# Editing a minibinder against archaeal transcription factor E

The surface this binder covered on archaeal transcription factor E ran along a helix lined with leucines and charged residues, then across a short strand and its neighbouring loops. The binder was a helical miniprotein of 79 residues. All structures and binding outcomes here were computed, and none was measured.

Target sequence: MAEELGLELNDVRRALFILYENDLATYRRVRDEDSGWLTYLWTFHYDNIPENLQEEMYRLLDALSEREEYERTHEFYLCEVCSLRFEFGEAMDFGFECPECGSPLDAMENDRLREAMSQRIGELREELNVDVTG

Starting binder: SKEEEAEELAAAIAGKKRFRAWLIKKIEENEKYLKIFEKFDLKEDAEYERGKIEDLKDHLENVEAELEKLEVEQVIVNN

Modelled complex:
């Protein structure tokens, strides 16, 4: 369900346009003479990030990281009838039965979701140079 | 007995109230993410969150209607 987190390809394009609108990225179009195909080459201007935009992008990074940590530190259970997802403690409070329909809750894995979130967070950190000391 | 009926009804009401609280919490959490996705113009992710929020609100409406009926029944049983 990487598409439900939908953040890989569309998020990259949207992030590039946000950076472009704030003069933090520019692009040039390069036409391949053999195929006629048009390609966009992006150049990033990290040293030009306005402080207010940088703060907002750190807030996005913090929110995504908090969500990833939540997914990493919890186990989940699903009611397939109602499409409701519960943490382990919540499922235990409801006796491992859906509080709406009474169906048994089934354990569900979120490994692919967690990997996709971690990958996206890492990519955002590299663009922001968050891991650079000094 | 009437006393056993009252206890079972109180337990059912308590369970539904816990579910209602859970739904309210989940709606607030998804609304937080919706605001972030809208701020960064993540239209597909925002639309997904809106759908989840609407589904949760439908469940909330259902449980609130159930609680209203159970609480009326509780008054009847206790009198």
């Amino acid at each position: 369900m990487a598409e439900e987190l939908g953040l890989e390809l569309n998020d990259v394009r949207r992030a590039l346009f946000i950076l472009y609108e704030n003069d933090l990225a520019t692009y040039r179009r390069v036409r391949d003479e053999d195929s006629g195909w048009l390609t966009y080459l992006w150049t990033f201007h990290y040293d030009n990030i306005p402080e207010n935009l940088q703060e907002e992008m750190y807030r996005l990074l913090d929110a995504l990281s908090e969500r990833e940590e939540y997914e990493r530190t919890h186990e989940f259970y699903l009611c397939e009838v109602c499409s409701l997802r519960f943490e382990f403690g919540e499922a235990m409070d409801f006796g491992f039965e859906c509080p709406e329909c009474g169906s048994p809750l089934d354990a569900m894995e979120n490994d692919r979701l967690r990997e996709a979130m971690s990958q996206r967070i890492g990519e955002l950190r590299e663009e922001l140079n968050v891991d650079v000391t000094g | 007995s009437k006393e056993e009926e009252a206890e079972e009804l109180a337990a059912a009401i308590a369970g539904k109230k816990r579910f209602r609280a859970w739904l309210i919490k989940k709606i607030e959490e998804n609304e937080k993410y919706l605001k972030i996705f809208e701020k960064f113009d993540l239209k597909e992710d925002a639309e997904y969150e809106r759908g989840k929020i609407e589904d949760l609100k439908d469940h909330l409406e259902n449980v609130e209607a159930e609680l209203e009926k159970l609480e009326v029944e509780q008054v009847i049983v206790n009198n």

Each variant was built on the current lead, the best design up to that point, and compared with it. The starting binder was the first lead, and every edit refers to a binder position.

## F19L+E44L+Y48F+E49S

F19L+E44L+Y48F+E49S was a large predicted regression from the current lead. Binder F19, in the first helix, had rested against target L84, F94, P99 and E100, while E49 in the second helix had formed a salt bridge with target R67. E44 and Y48 were peripheral. The variant could not be placed reliably, perhaps because leucine covered less of the patch and serine gave up the charge pair.

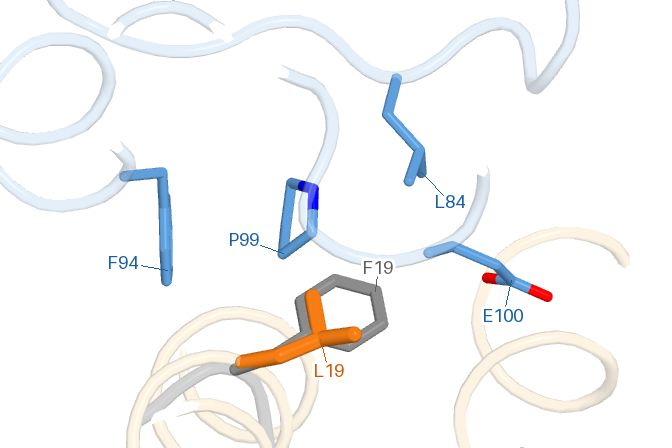
F19L beside target L84, F94, P99 and E100, with the old side chain gray, the new one orange and target residues blue. Here and below, any dashes link polar atoms that lie close in one sampled model; the text goes by what most predictions agree on, which may be fewer bonds.

## F19K+W22E+D41E+H59Y

With F19K+W22E+D41E+H59Y in place, predicted engagement was far worse, and no dependable pose emerged. Binder F19, W22 and H59 had all leaned on target L84, whereas loop residue D41 only grazed the target. Two charges now replaced rings facing a largely nonpolar patch, a plausible cost, though not separable from the other edits.

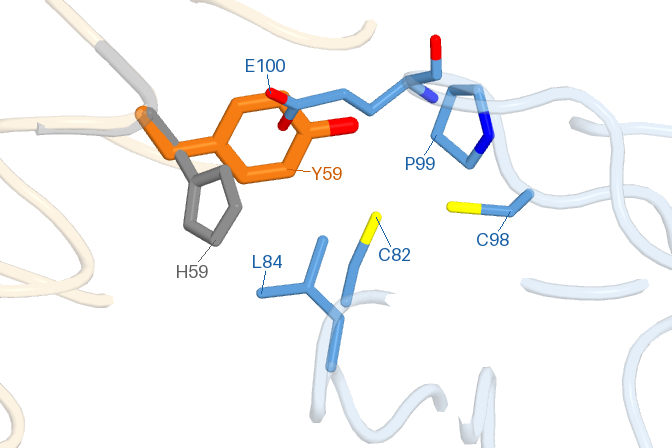
H59Y with target C82, L84 and E100.

## W22Y+H59E

Adding W22Y+H59E was expected to weaken binding greatly, and the binder's position became uncertain. Its W22 had covered target L84, F86 and F94, and both W22 and H59 had hydrogen bonded to target glutamates, E90 and E100 respectively. A glutamate at 59 might have repelled target E100.

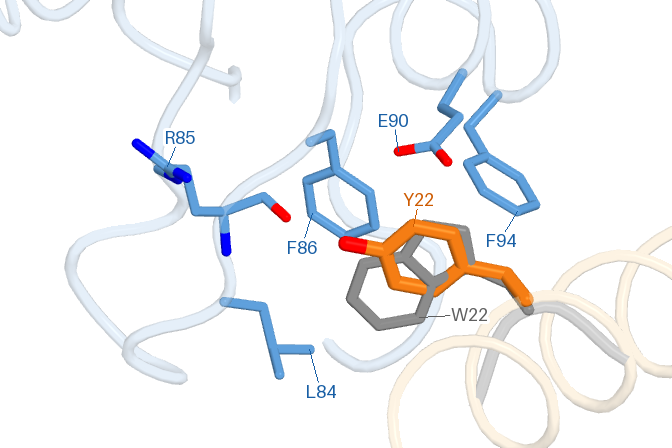
W22Y with target L84, F86, E90 and F94.

## W22K+Y33N+K43Y+Y48N

W22K+Y33N+K43Y+Y48N marked a steep computed drop, again without a credible pose. Binder K43 and Y48 had contributed little contact, but Y33 had lain against target R67. Asparagine offers no comparable flat face, and lysine at 22 brought charge toward the target's phenylalanines. Either could have mattered.

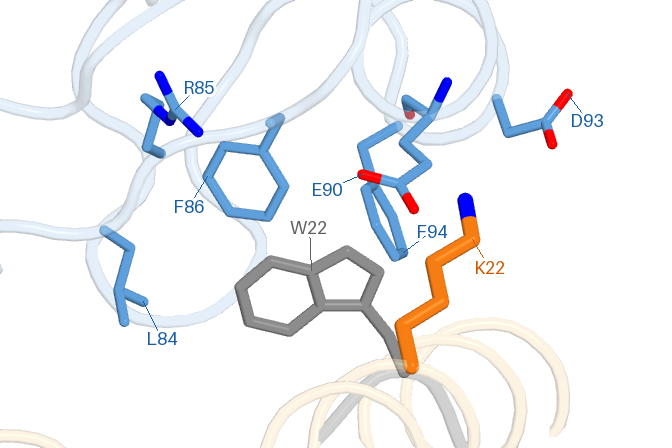
W22K with target L84, F86, E90 and F94.

## K26T+E49L

With K26T+E49L, the modelled binder engaged the target much less well. Two salt bridges disappeared, binder K26 to target E90 and binder E49 to target R67. Neither replacement found a lasting partner and the binder moved, suggesting that at least one of these pairs helped hold it in register.

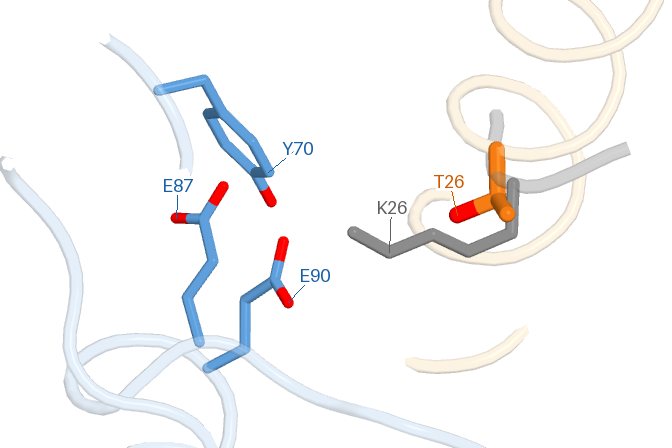
K26T with target Y70, E87 and E90.

## K25E+Y33E+K43H+E44Q

K25E+Y33E+K43H+E44Q was predicted to make binding far weaker and left the pose unresolved. Binder K25 had paired with target E90, so reversing its charge probably introduced repulsion. Y33E removed the ring lying on target R67, while positions 43 and 44 had only brushed target R14.

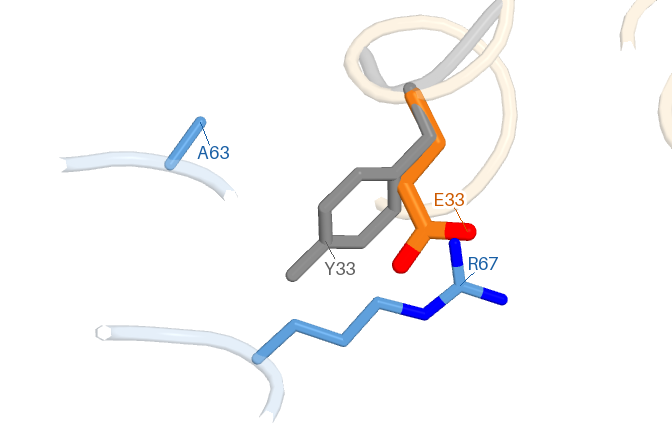
Y33E with target A63 and R67.

## F19R+W22Y

F19R+W22Y was a major predicted setback, with no trustworthy placement. Both edits changed rings that had shared target L84 and F94. Burying arginine there would likely be costly, although tyrosine at 22 was never tried alone and could also have contributed.

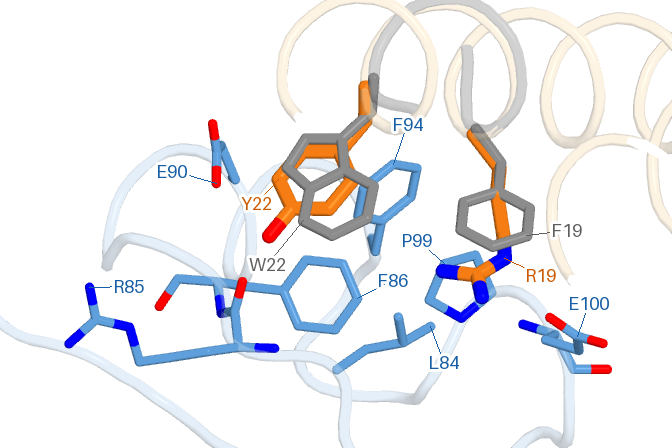
F19R+W22Y with target L84, F86, F94 and P99.

## K32Q+E44D

With K32Q+E44D, computed engagement fell far below the current lead's. Binder K32 lost its salt bridge to target E66, and position 44 stayed marginal. The binder shifted, also breaking the bridges from its K25 to target E90 and its K39 to target E56. The original contacts did not readily explain so large an effect from such mild edits.

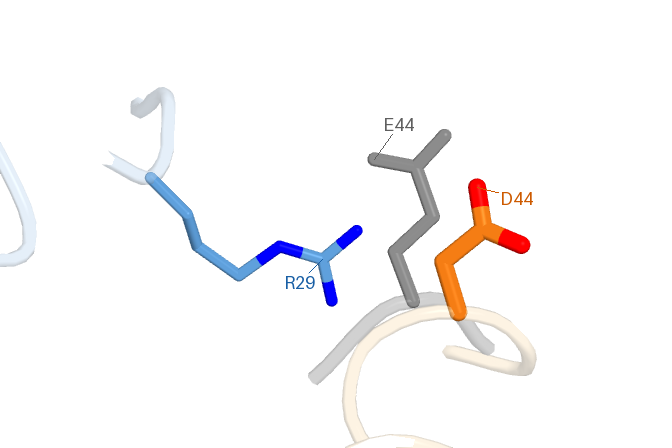
E44D with target R29.

## H59K+N62K

Adding H59K+N62K was expected to loosen binding considerably. Binder K62 gained a salt bridge to target E100, but K59 touched only that glutamate, where histidine had also reached target C82 and L84. The binder moved and its E49 parted from target R67. The new charge pair apparently did not compensate.

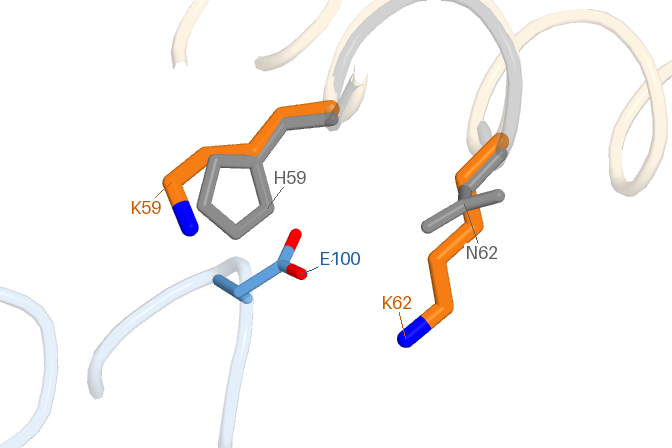
H59K+N62K with target E100.

## R18T+L42D

R18T+L42D registered as a large regression in the prediction. Binder T18 settled against target F94, but W22 lost that same partner as the pose changed. In the binder's loop, L42 had rested on target D11 and R14, whereas aspartate held no stable contact, possibly because it lacked the nonpolar surface.

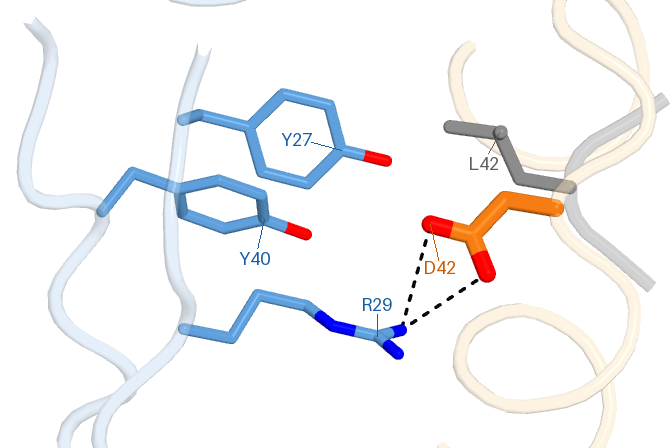
L42D with target Y27, R29 and Y40.

## F40G+L56V

With F40G+L56V, the target was predicted to be held far less well. Binder F40 had nestled among target I18, E56, M57 and L60, and glycine left nothing to fill that space. Position 56 lost its light touch on target L84, and three salt bridges broke as the binder shifted. The missing ring seemed the likelier cause.

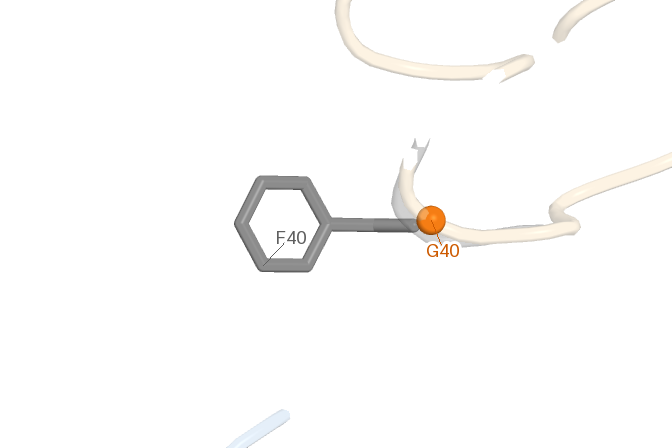
F40G, with no target residue close enough to be drawn.

## K26M+E44K+Y48L+E49L

K26M+E44K+Y48L+E49L was expected to make binding much weaker. None of the new side chains kept a consistent contact, and the displaced binder also lost its Y33 packing on target R67. As with K26T+E49L, the salt bridges to target E90 and R67 were removed together, so their separate worth remained unknown.

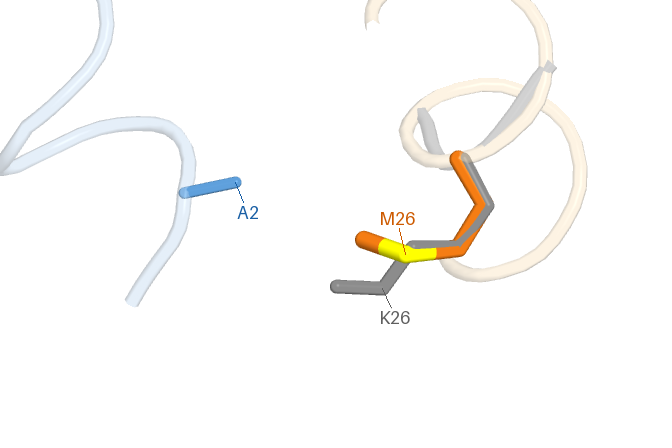
K26M with target A2.

## N30H+I36L

N30H+I36L was a predicted improvement and became the current lead. In the first helix, binder I36 had only skimmed target L60 and A63, whereas leucine packed against L60. H30 came lightly against target R67, and an unfavorable approach between binder D45 and target D11 disappeared. Leucine, which branches farther from the backbone and favors helices, may have fitted better, but neither edit was isolated.

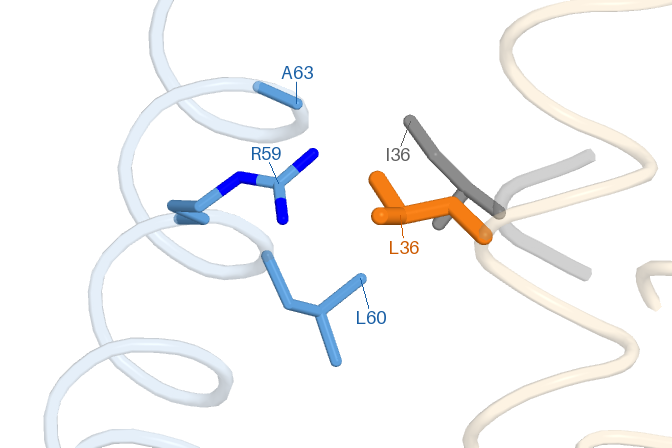
I36L with target R59, L60 and A63.

## F19N+W22M+Y33Q+L56Y

With F19N+W22M+Y33Q+L56Y, predicted engagement was far poorer and no convincing pose remained. The binder lost both rings facing target L84 and F94, along with Y33, which by then lay on target A63 and R67 and hydrogen bonded to the A63 backbone. Extra bulk at 56, near target L84, apparently could not replace them.

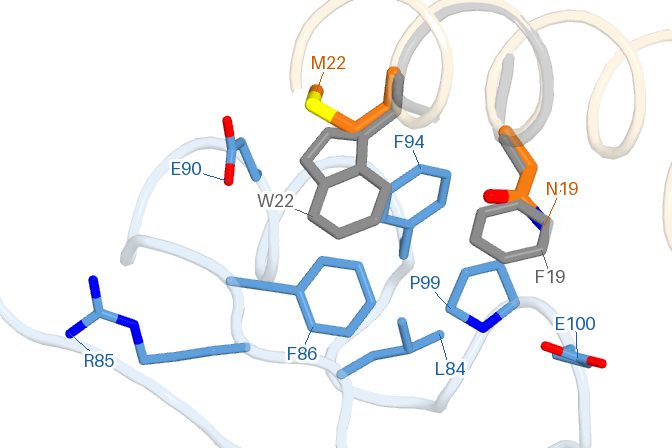
W22M+F19N with target L84, F86, F94 and P99.

## W22L+K52A

Adding W22L+K52A was expected to tighten binding, and this variant became the current lead. Binder L22 kept contact with target F86 and E90 while giving up the tryptophan's hydrogen bond and its reach to L84 and F94. A52 no longer brushed target S83. The binder shifted, and its K26 gained a hydrogen bond to the backbone of target R85.

Smaller side chains may have let the binder settle differently against the strand. Tryptophan was evidently dispensable here, so the earlier losses involving position 22 may have reflected the particular replacements or their accompanying edits.

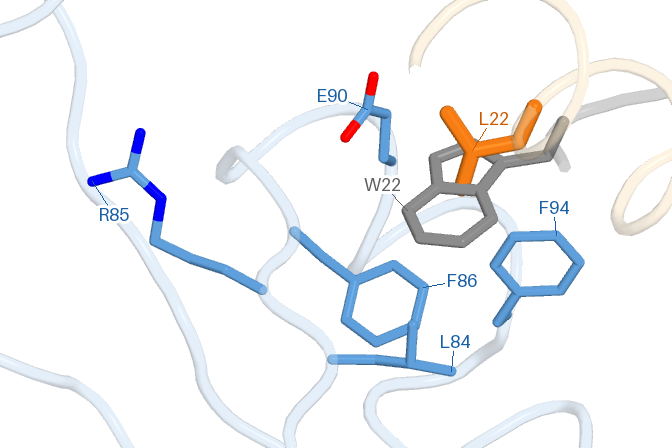
W22L with target L84, R85, F86, E90 and F94.

## K39Y+F40L

K39Y+F40L was a severe computed regression from the current lead. Binder Y39 lay against target E56 and L60 but could not keep lysine's salt bridge to E56. L40 merely grazed target L60 and L64, where phenylalanine had packed against E56, M57 and L60. A ring at 39 seemingly could not make up for both losses.

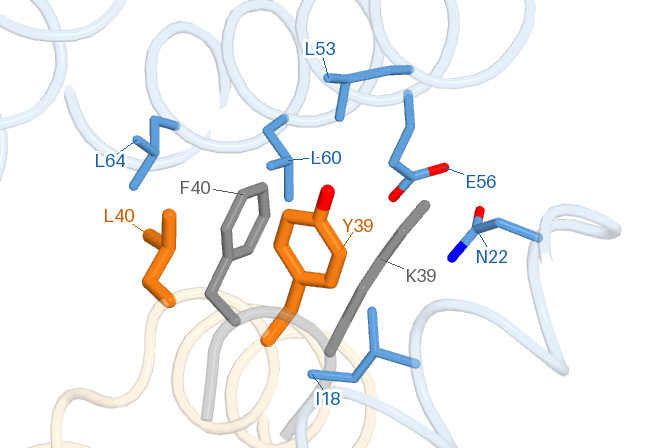
K39Y+F40L with target L53, E56, L60 and L64.

## R18L+L23K+L36S+D45P

With R18L+L23K+L36S+D45P, modelled engagement was far worse and the pose was undetermined. The edits replaced binder R18 on target F94, L36 on target L60, and D45, which had come to pair with target R120. They also put a charge at 23, near target L84. Proline might additionally have disturbed the second helix, leaving several possible causes.

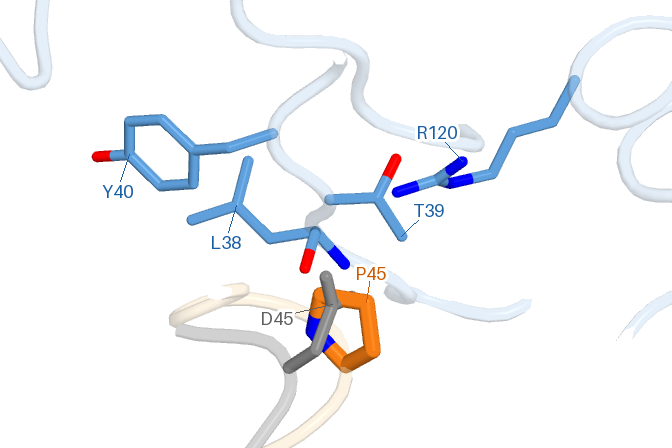
D45P with target L38, T39, Y40 and R120.

## K26Y+F40Y+L42M+E49W

K26Y+F40Y+L42M+E49W was predicted to weaken binding sharply, with no reliable docking position. Bulky rings replaced the binder's charged partners for target E90 and R67, and F40Y added a hydroxyl near target M57 and L60. Binder L42 had been only lightly engaged. This fitted the earlier losses when positions 26 and 49 were neutralized together.

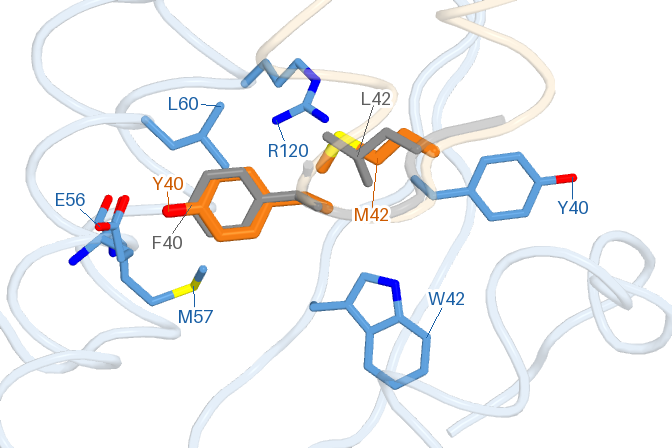
F40Y+L42M with target E56, M57, L60 and R120.

## F37Y+E49D+H59A+V63A

F37Y+E49D+H59A+V63A improved on the current lead in the prediction and was kept. Binder Y37 stayed on target L64, let go of L60 and gained a hydrogen bond to R67, while D49 preserved the salt bridge to that arginine. A59 retained only target L84, surrendering histidine's contacts with C82 and E100. Binder position 63 made no stable contact before or after.

As the pose adjusted, binder F19 reached target F86, L42 met target R120 and Y48 met target L113. Losses included the salt bridge from binder K32 to target E66. The new hydrogen bond and the extra room at 59 may both have helped, but no edit could be credited alone.

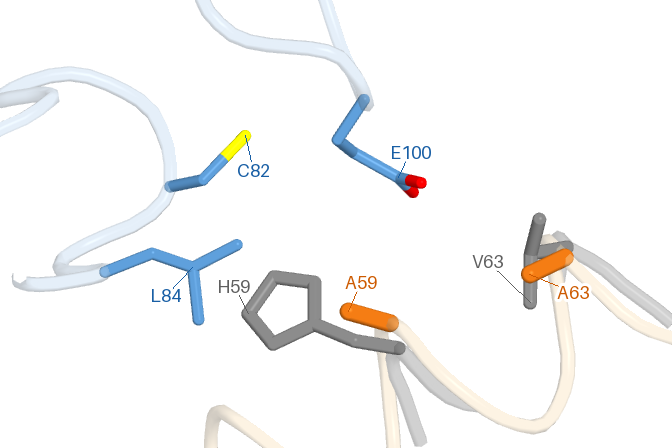
H59A+V63A with target C82, L84 and E100.

## The resulting design

The best design overall carried L22, H30, L36, Y37, D49, A52, A59 and A63 in place of the starting residues. It was predicted to bind far better than the starting binder, with a confidently modelled interface.

Final binder: SKEEEAEELAAAIAGKKRFRALLIKKIEEHEKYLKLYEKFDLKEDAEYDRGAIEDLKDALENAEAELEKLEVEQVIVNN

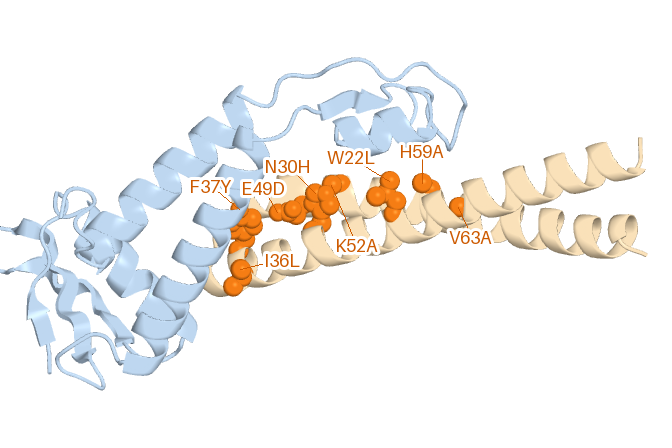
The whole final complex, with the target pale blue, the binder pale orange and side chains that differ from the start as orange spheres.

## What this target wants from a binder

The predictions favored nonpolar cover on two patches. Binder F19 spanned target L84, F86, F94 and P99, supported by leucines at 22 and 56 and alanine at 59. Along the target helix, binder F40 and L36 covered L60, with F40 also reaching M57 and Y37 resting on L64. Every variant that replaced either of the phenylalanines at 19 and 40 fared much worse, though always alongside other edits.

Around those patches, the models favored matched charges: binder lysines at 26 and 39 for target E90 and E56, and acidic residues at 45 and 49 for target R120 and R67. Target R67 also took packing from binder Y33 and a hydrogen bond from Y37.

The predictions argued against putting charges into the nonpolar patches, shrinking positions 19 or 40, and neutralizing 26 and 49 together. They did not demand that every large side chain stay, since both W22 and H59 gave way to smaller nonpolar residues in favored combinations.